# Substitutions in a nanobody designed against alkylmercury lyase

The target was alkylmercury lyase from Actinomycetes.

Target sequence: MEIELAVVPDCPNAEAARQVLRQALAEIELDGAALVTRVVSSEAEAREIGFVGSPSIRFNGQDPFVEPGQQVGLSCRMYRTPAGLRGVPGVQAVRQALLDALTAESP

Starting nanobody (VHH), numbered sequentially along the chain: QVQLVESGGGLVQAGGSLRLSCAASRSVLSLYLIGWYRQAPGKQRELVADITRGGNTFYADSVKGRFTIARDNAKNTAYLQMNSLKPEDTAVYYCNAINLSRPGGNLWGQGTQVTVSS

Modelled complex:
Amino acid sequence: MEIELAVVPDCPNAEAARQVLRQALAEIELDGAALVTRVVSSEAEAREIGFVGSPSIRFNGQDPFVEPGQQVGLSCRMYRTPAGLRGVPGVQAVRQALLDALTAESP
Amino acid sequence: QVQLVESGGGLVQAGGSLRLSCAASRSVLSLYLIGWYRQAPGKQRELVADITRGGNTFYADSVKGRFTIARDNAKNTAYLQMNSLKPEDTAVYYCNAINLSRPGGNLWGQGTQVTVSS
């Protein structure tokens, strides 16, 4: 499992997003997962990887929070959370996306 | 191996209450993130509520204020108290326990049917 935090240079939400990722990993006892940060600094790179704004969280190269109609670009991104619109996704949402990527559902 | 067994499902009138239980076969439930999921016919399984090892809870918007998740580590059991039930709560409810630092650390029960009549 590759876990990537993609951000624009000097993203004000980068550390908050990193903390959400680390908390989600800790809640499922997934210690030692590789977490890398990628700085996306050009529109060409954004198009290449499908980057729809900063910060983006990617599992095995895929962003689980992309919604239909979102545009590739270097803009700031907003997430719907139980507490309203925020610059980072909620911890539970990240945890669920991790579980969906890592585990098969039963039955 | 740890097994999860759900109980407490059944038929209830709209506005009524049920309490679901999830008992683990070994005294290790305190090591797990516990979740309740539900799946109605023809629909995807959805998270209803979960509770971390530290006791922090989450509820889906559709059940917030009506359902309460709890854990009793001394009894090795987790609960879902369901109040003010609606016909749209009708589903099979599954208990899930997660600890990915352990082999086979994603455990599911077999489910218990909840049916809410109008």
């Amino acid at each position: 499992m590759e876990i990537e935090l993609a951000v624009v240079p000097d993203c004000p939400n980068a550390e908050a997003a990193r903390q959400v990722l680390r908390q989600a990993l800790a809640e499922i006892e997934l210690d030692g997962a590789a977490l890398v940060t990628r700085v996306v600094s050009s529109e060409a790179e954004a198009r290449e990887i499908g980057f729809v704004g900063s910060p983006s969280i990617r599992f095995n190269g895929q962003d689980p929070f992309v919604e239909p109609g979102q545009q590739v670009g270097l803009s700031c991104r907003m997430y719907r959370t139980p507490a309203g619109l925020r610059g980072v996704p909620g911890v539970q949402a990240v945890r669920q996306a991790l579980l969906d990527a890592l585990t098969a559902e039963s039955p | 191996q740890v097994q999860l067994v759900e109980s407490g499902g059944g038929l209830v009138q709209a506005g009524g209450s049920l309490r679901l239980s999830c008992a683990a076969s070994r005294s290790v439930l305190s090591l797990y993130l516990i979740g309740w999921y539900r799946q109605a016919p023809g629909k995807q399984r959805e998270l209803v509520a979960d509770i971390t090892r530290g006791g922090n809870t989450f509820y889906a918007d559709s059940v917030k204020g009506r359902f309460t998740i709890a854990r009793d580590n001394a009894k090795n059991t987790a609960y879902l108290q369901m109040n003010s039930l609606k016909p749209e709560d009708t589903a099979v409810y599954y208990c899930n326990a997660i600890n990915l630092s352990r082999p086979g650390g994603n455990l599911w029960g077999q489910g218990t049917q909840v049916t809410v009549s109008s």

All structures and binding outcomes were predicted computationally, and none was measured.

## 1. T52Q

With T52Q installed, the nanobody was predicted to be an inferior binder, and the starting design remained the baseline. Thr52 in CDR2 had only grazed target Glu27 and Arg95. The variant could not be placed reliably, perhaps because the longer glutamine was hard to accommodate.

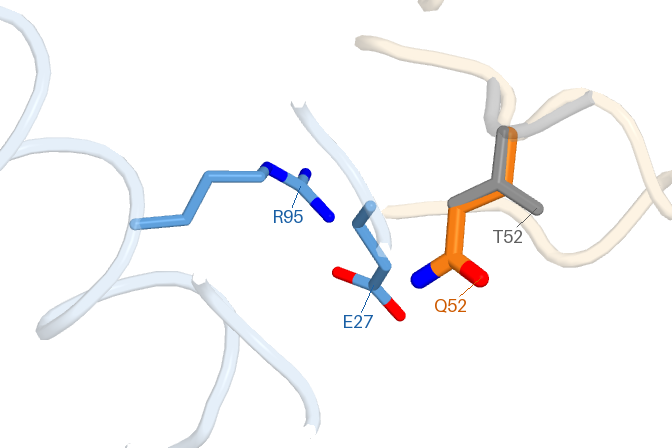
T52Q laid onto the earlier pose near target Glu27 and Arg95, with the old side chain gray, the new one orange and target residues blue. Throughout, dashed lines are the polar contacts of just the one model drawn; the description keeps to bonds found in a majority of the models.

## 2. F58N and L100V

With F58N and L100V, predicted binding came out far stronger, and both were carried forward. In CDR2, Phe58 had rested against target Gln92, whereas Asn58 hydrogen-bonded to it and lay against target Arg95, plausibly a better match for this polar patch. In CDR3, the shorter Val100 still met target Leu30 but lost leucine's packing and backbone hydrogen bond with target Ile28.

Elsewhere, binder Ile98 gained contact with target Leu102 and Thr103, and binder Asn106 hydrogen-bonded to the latter's backbone. Neither substitution could be credited alone.

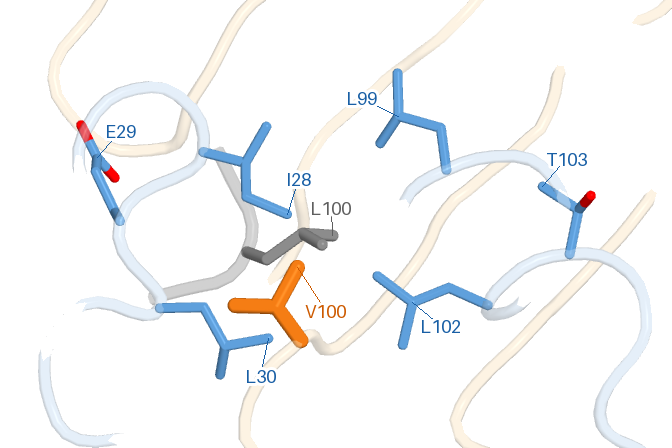
L100V with target Ile28, Glu29, Leu30, Leu99, Leu102 and Thr103.

## 3. N96T and I98F

Set against the baseline, the N96T/I98F variant had far inferior predicted binding and was discarded. In CDR3, Asn96 had brushed target Thr103, while Ile98 had nestled against target Leu102 and Thr103. No reliable binding geometry emerged. A bulky ring may have crowded the target helix, but the branched threonine could also have been responsible.

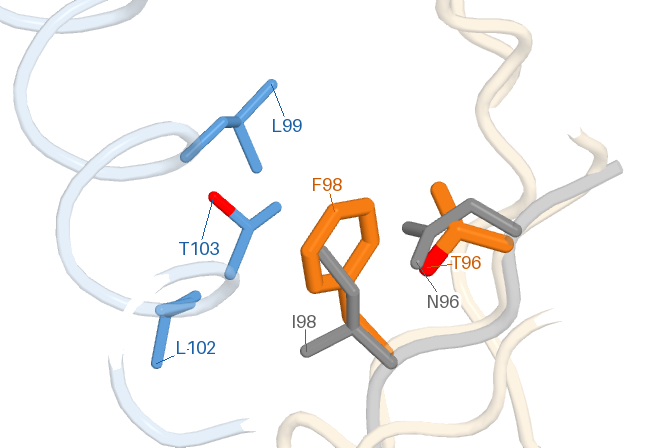
N96T and I98F with target Leu99, Leu102 and Thr103.

## 4. N96S

The modelled interaction between the target and the N96S variant suffered greatly, so the baseline stood. Binder Ser96 made no persistent contact in place of asparagine's marginal one with target Thr103, and binder Asn106 lost its hydrogen bond to that residue's backbone. This suggested that Asn96 acted indirectly, perhaps by supporting the shape of CDR3.

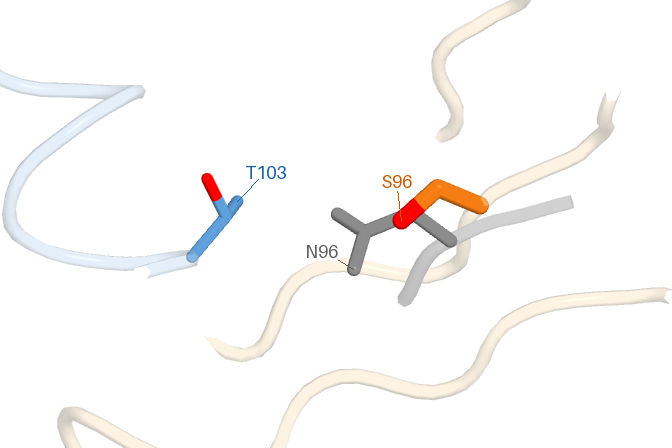
N96S with target Thr103.

## 5. T52P

In this binder, T52P did not appreciably alter predicted binding and was not adopted. In the baseline, binder Thr52 both touched and hydrogen-bonded to target Glu29. Proline, which has no hydroxyl, kept only the packing, suggesting that a compact shape mattered more here than the hydrogen bond.

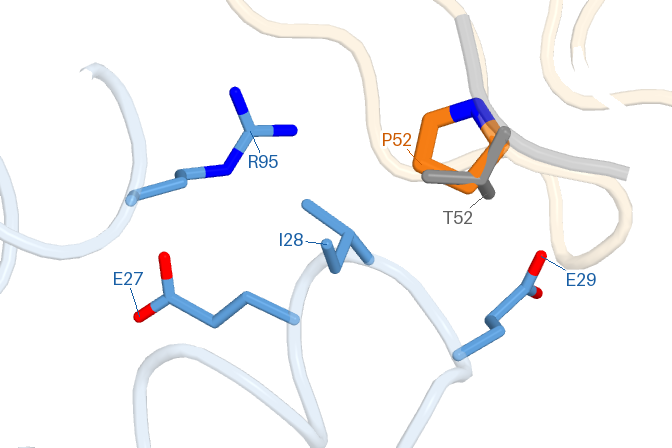
T52P with target Glu27, Ile28, Glu29 and Arg95.

## 6. N58F and N99D

With N58F and N99D installed, the nanobody was predicted to be a poorer binder, and neither was kept. The restored binder Phe58 lay against target Gln92 and Arg95 but could not reproduce asparagine's hydrogen bond to the former. CDR3 position 99 had no lasting target contact before or after. The missing bond may have contributed, although an indirect effect of the added charge remained possible.

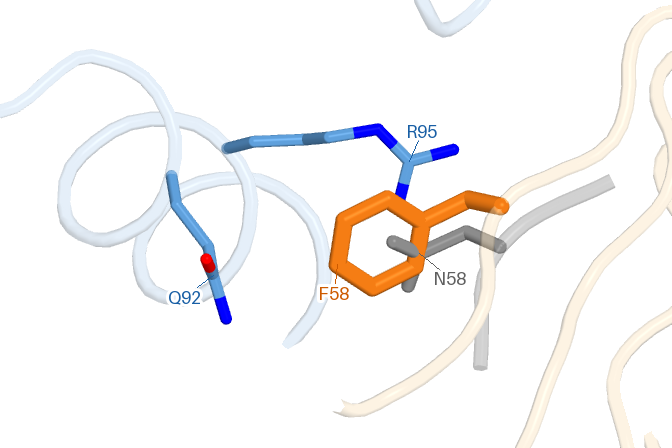
N58F with target Gln92 and Arg95.

## 7. G105D

With G105D, computed binding came out stronger, and the variant became the baseline. Neither glycine nor aspartate at this CDR3 position engaged the target steadily. Elsewhere, framework Tyr37 gained a hydrogen bond to target Gln96, and binder Ile98 and Val100 reached target Leu99 and Leu102, respectively. Binder Asn58 lost its bond to target Gln92, and binder Trp108 left target Thr103. Aspartate may have restricted the loop in a way that seated its nonpolar side chains better.

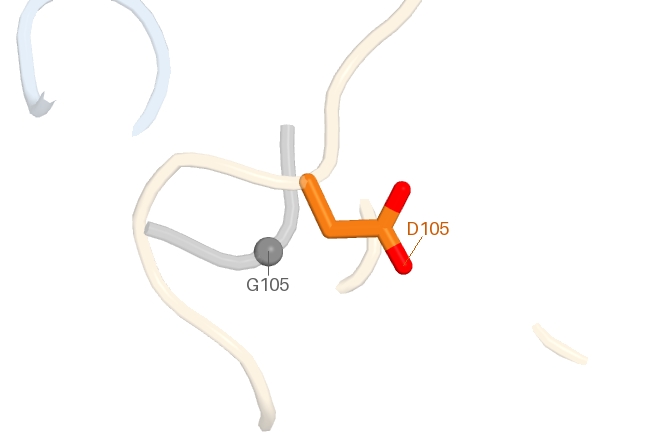
G105D, with no target residue close enough to be drawn.

## 8. N96Y

Compared with the baseline, the N96Y variant showed far inferior predicted binding and was set aside. Unlike the asparagine it replaced, binder Tyr96 pressed against target Thr103, and the pose shifted. Binder Arg45 and Asn106 formed new hydrogen bonds, but those from binder Tyr37 to target Gln96 and binder Thr52 to target Glu29 disappeared. The large ring appeared to gain its contact by displacing the wider interface.

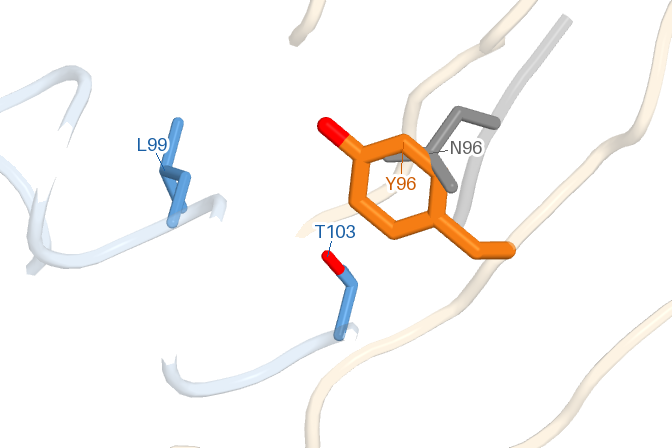
N96Y with target Leu99 and Thr103.

## 9. T52V and N106V

The predicted interaction between the target and the T52V/N106V variant benefited, and both substitutions entered the baseline. Val52 in CDR2 stayed against target Glu29, and Val106 in CDR3 against target Thr103, each giving up its predecessor's hydrogen bond. Meanwhile, binder Arg53 formed a salt bridge with target Glu29, and binder Asn58 regained its bond to target Gln92. Valine costs less to remove from water than a polar residue and may have suited these sites, although the individual contributions were unresolved.

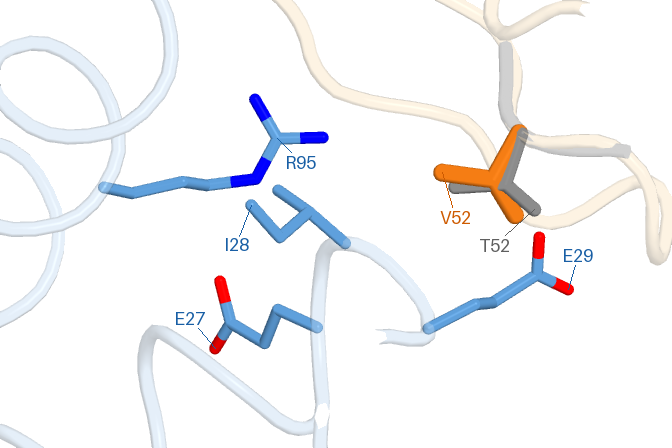
T52V with target Glu27, Ile28, Glu29 and Arg95.

## 10. G104A and V106I

Together, G104A and V106I sharply reduced predicted binding and were rejected. In CDR3, Gly104 had shared a backbone hydrogen bond with target Leu102, whereas Ala104 made no stable contact. Binder Ile106 merely skimmed target Leu102, in place of valine's packing against target Thr103. Binder Ile98 also lost target Leu99 and Leu102. The loop may have needed glycine's conformational freedom, the smaller valine, or both.

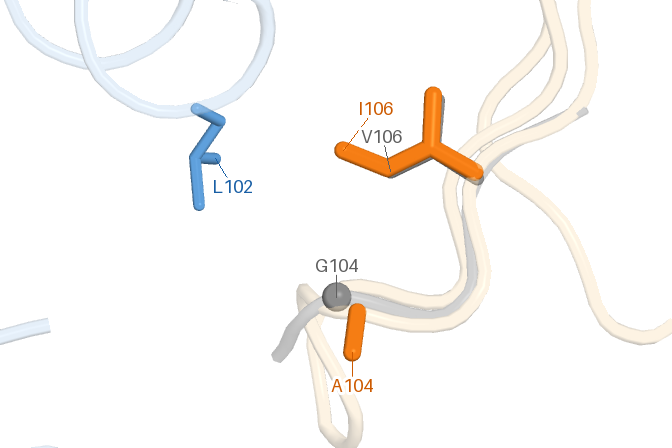
G104A and V106I near target Leu102, with the old binder laid onto the new pose.

## 11. L33Y and R53W

With L33Y and R53W installed, the nanobody was expected to be a far inferior binder, and the baseline was retained. Leu33 in CDR1 had fitted against target Ile28 and Leu99, while Arg53 in CDR2 had held target Glu29 through a salt bridge and a backbone hydrogen bond. The variant adopted a different pose, with binder Tyr33 against target Arg80 and Leu85 and binder Trp53 lacking a steady partner. Aromatic bulk, the lost positive charge or both may have disfavored the original site.

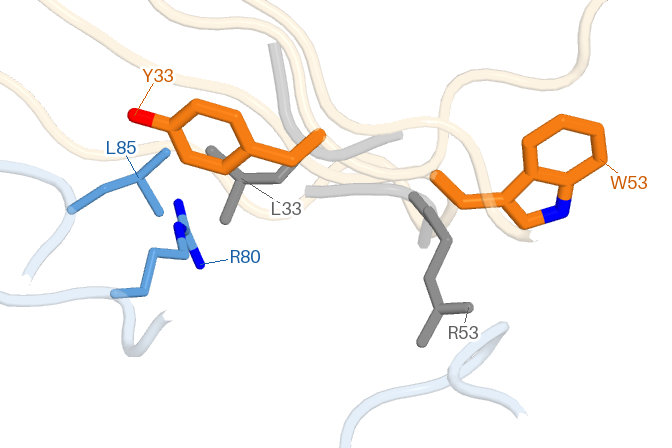
L33Y and R53W with target Arg80 and Leu85, showing the old binder laid onto the new pose.

## 12. V52H and N58D

With V52H and N58D, predicted binding came out far weaker than for the baseline, and neither was retained. Binder Val52 had contacted target Glu29, and binder Asn58 had engaged target Gln92 and Arg95, but the variant's placement was too uncertain to assign contacts. Histidine may have been too large, and aspartate lacks asparagine's hydrogen-bond donor, even though its charge could attract the arginine.

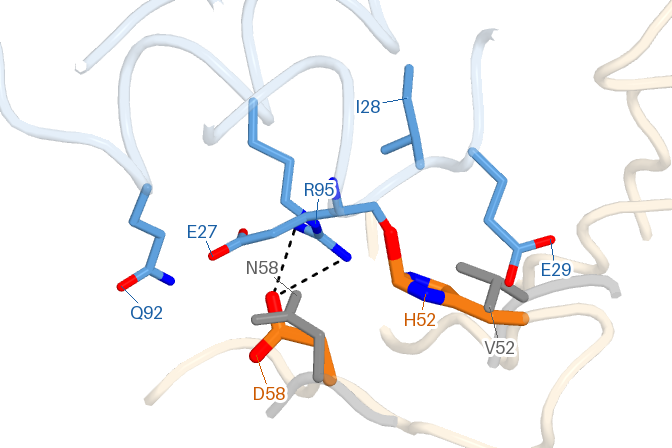
V52H and N58D with target Glu27, Ile28, Glu29, Gln92 and Arg95.

## 13. R53L and N99K

Set against the baseline, the R53L/N99K variant was far inferior in computed binding and was dropped. Binder Arg53 had paired with target Glu29, whereas binder Asn99 had no regular partner. No dependable pose was obtained. Leucine's inability to form the salt bridge was a plausible cause, but the lysine's effect could not be separated from it.

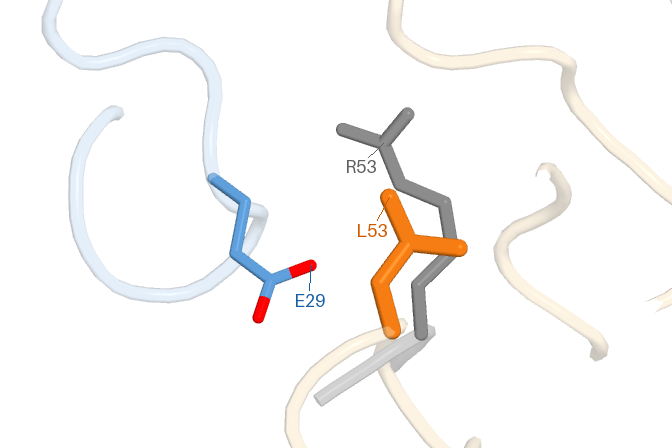
R53L with target Glu29.

## 14. D50E and N58S

The modelled interaction with the D50E/N58S variant suffered severely, leaving the baseline unchanged. In CDR2, Glu50 preserved aspartate's salt bridge to target Arg95, and Ser58 hydrogen-bonded to that arginine instead of target Gln92. However, binder Tyr37, Ile98 and Val100 lost their respective contacts with target Gln96, Leu99 and Leu102. The altered side-chain lengths may have satisfied the arginine at the expense of the fit along the helix.

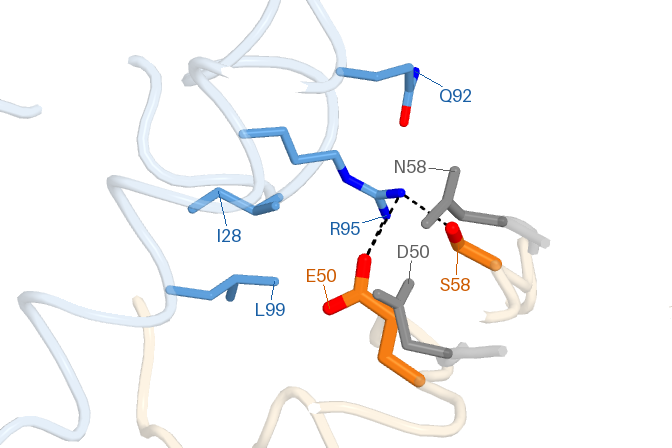
D50E and N58S with target Ile28, Gln92, Arg95 and Leu99.

## 15. D50E and I98S

In this binder, D50E and I98S greatly reduced predicted binding and were not carried forward. Binder Asp50 had paired with target Arg95, and binder Ile98 had covered target Leu99, Leu102 and Thr103. The variant could not be positioned with confidence. Small, polar serine probably could not replace that nonpolar packing, although the longer glutamate may also have contributed.

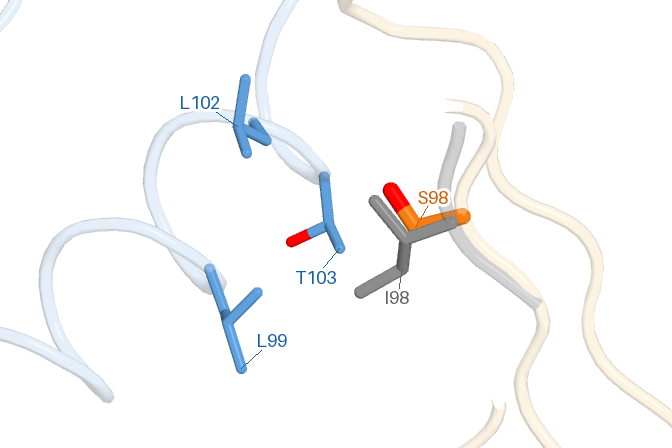
I98S laid onto the earlier pose, with target Leu99, Leu102 and Thr103.

## 16. L33F and V52K

With L33F and V52K installed, the nanobody was predicted to be an inferior binder, and the baseline was kept. Binder Phe33 retained leucine's contact with target Ile28 but exchanged target Leu99 for Glu29. Binder Lys52 touched target Glu27 as well as Glu29, without forming a salt bridge. The pose shifted, and binder Tyr37, Gly54 and Asn58 lost their hydrogen bonds to the target, consistent with crowding by one or both larger residues.

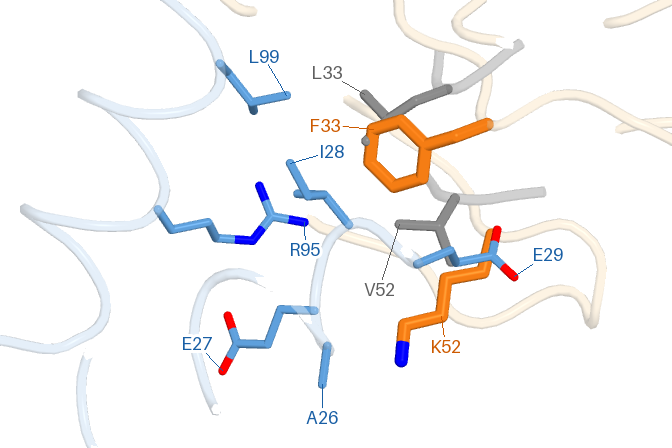
L33F and V52K with target Ala26, Glu27, Ile28, Glu29, Arg95 and Leu99.

## Final design and target preferences

The best design was variant 9, which carried T52V, F58N, L100V, G105D and N106V. It was predicted to bind far better than the starting nanobody, and its interface was modelled with confidence.

Final sequence: QVQLVESGGGLVQAGGSLRLSCAASRSVLSLYLIGWYRQAPGKQRELVADIVRGGNTNYADSVKGRFTIARDNAKNTAYLQMNSLKPEDTAVYYCNAINVSRPGDVLWGQGTQVTVSS

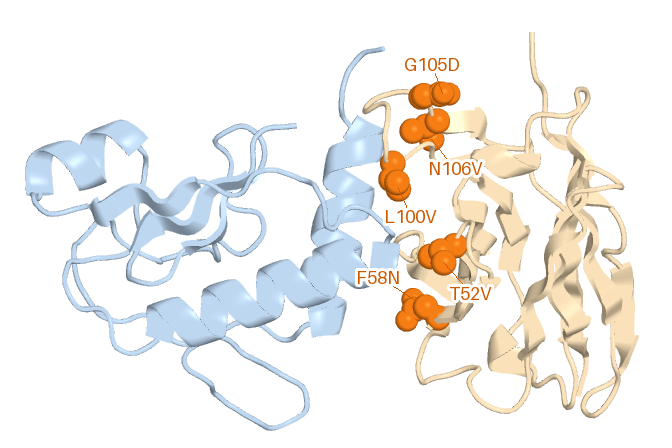
The final complex, with the target pale blue, the binder pale orange and side chains that differ from the start as orange spheres.

The predictions favored aliphatic binder side chains against the target surface formed by Ile28, Leu30, Leu99, Leu102 and Thr103. Binder Leu33, Ile98, Val100, Pro103 and Val106 supplied this packing, and binder Gly104 added a backbone hydrogen bond. The favored polar contacts joined binder Asp50 to target Arg95, binder Asn58 to target Gln92, binder Tyr37 to target Gln96, and binder Arg53 and Gly54 to target Glu29. Binder position 52 suited a compact residue, while binder Asn96 and Asp105 were preferred despite lacking steady target contacts.

The predictions argued against serine or tyrosine at binder position 96. On evidence drawn mostly from paired substitutions, they also disfavored enlarging binder positions 33, 50, 52, 98, 104 or 106, removing the charge at 53, or making 98 small and polar.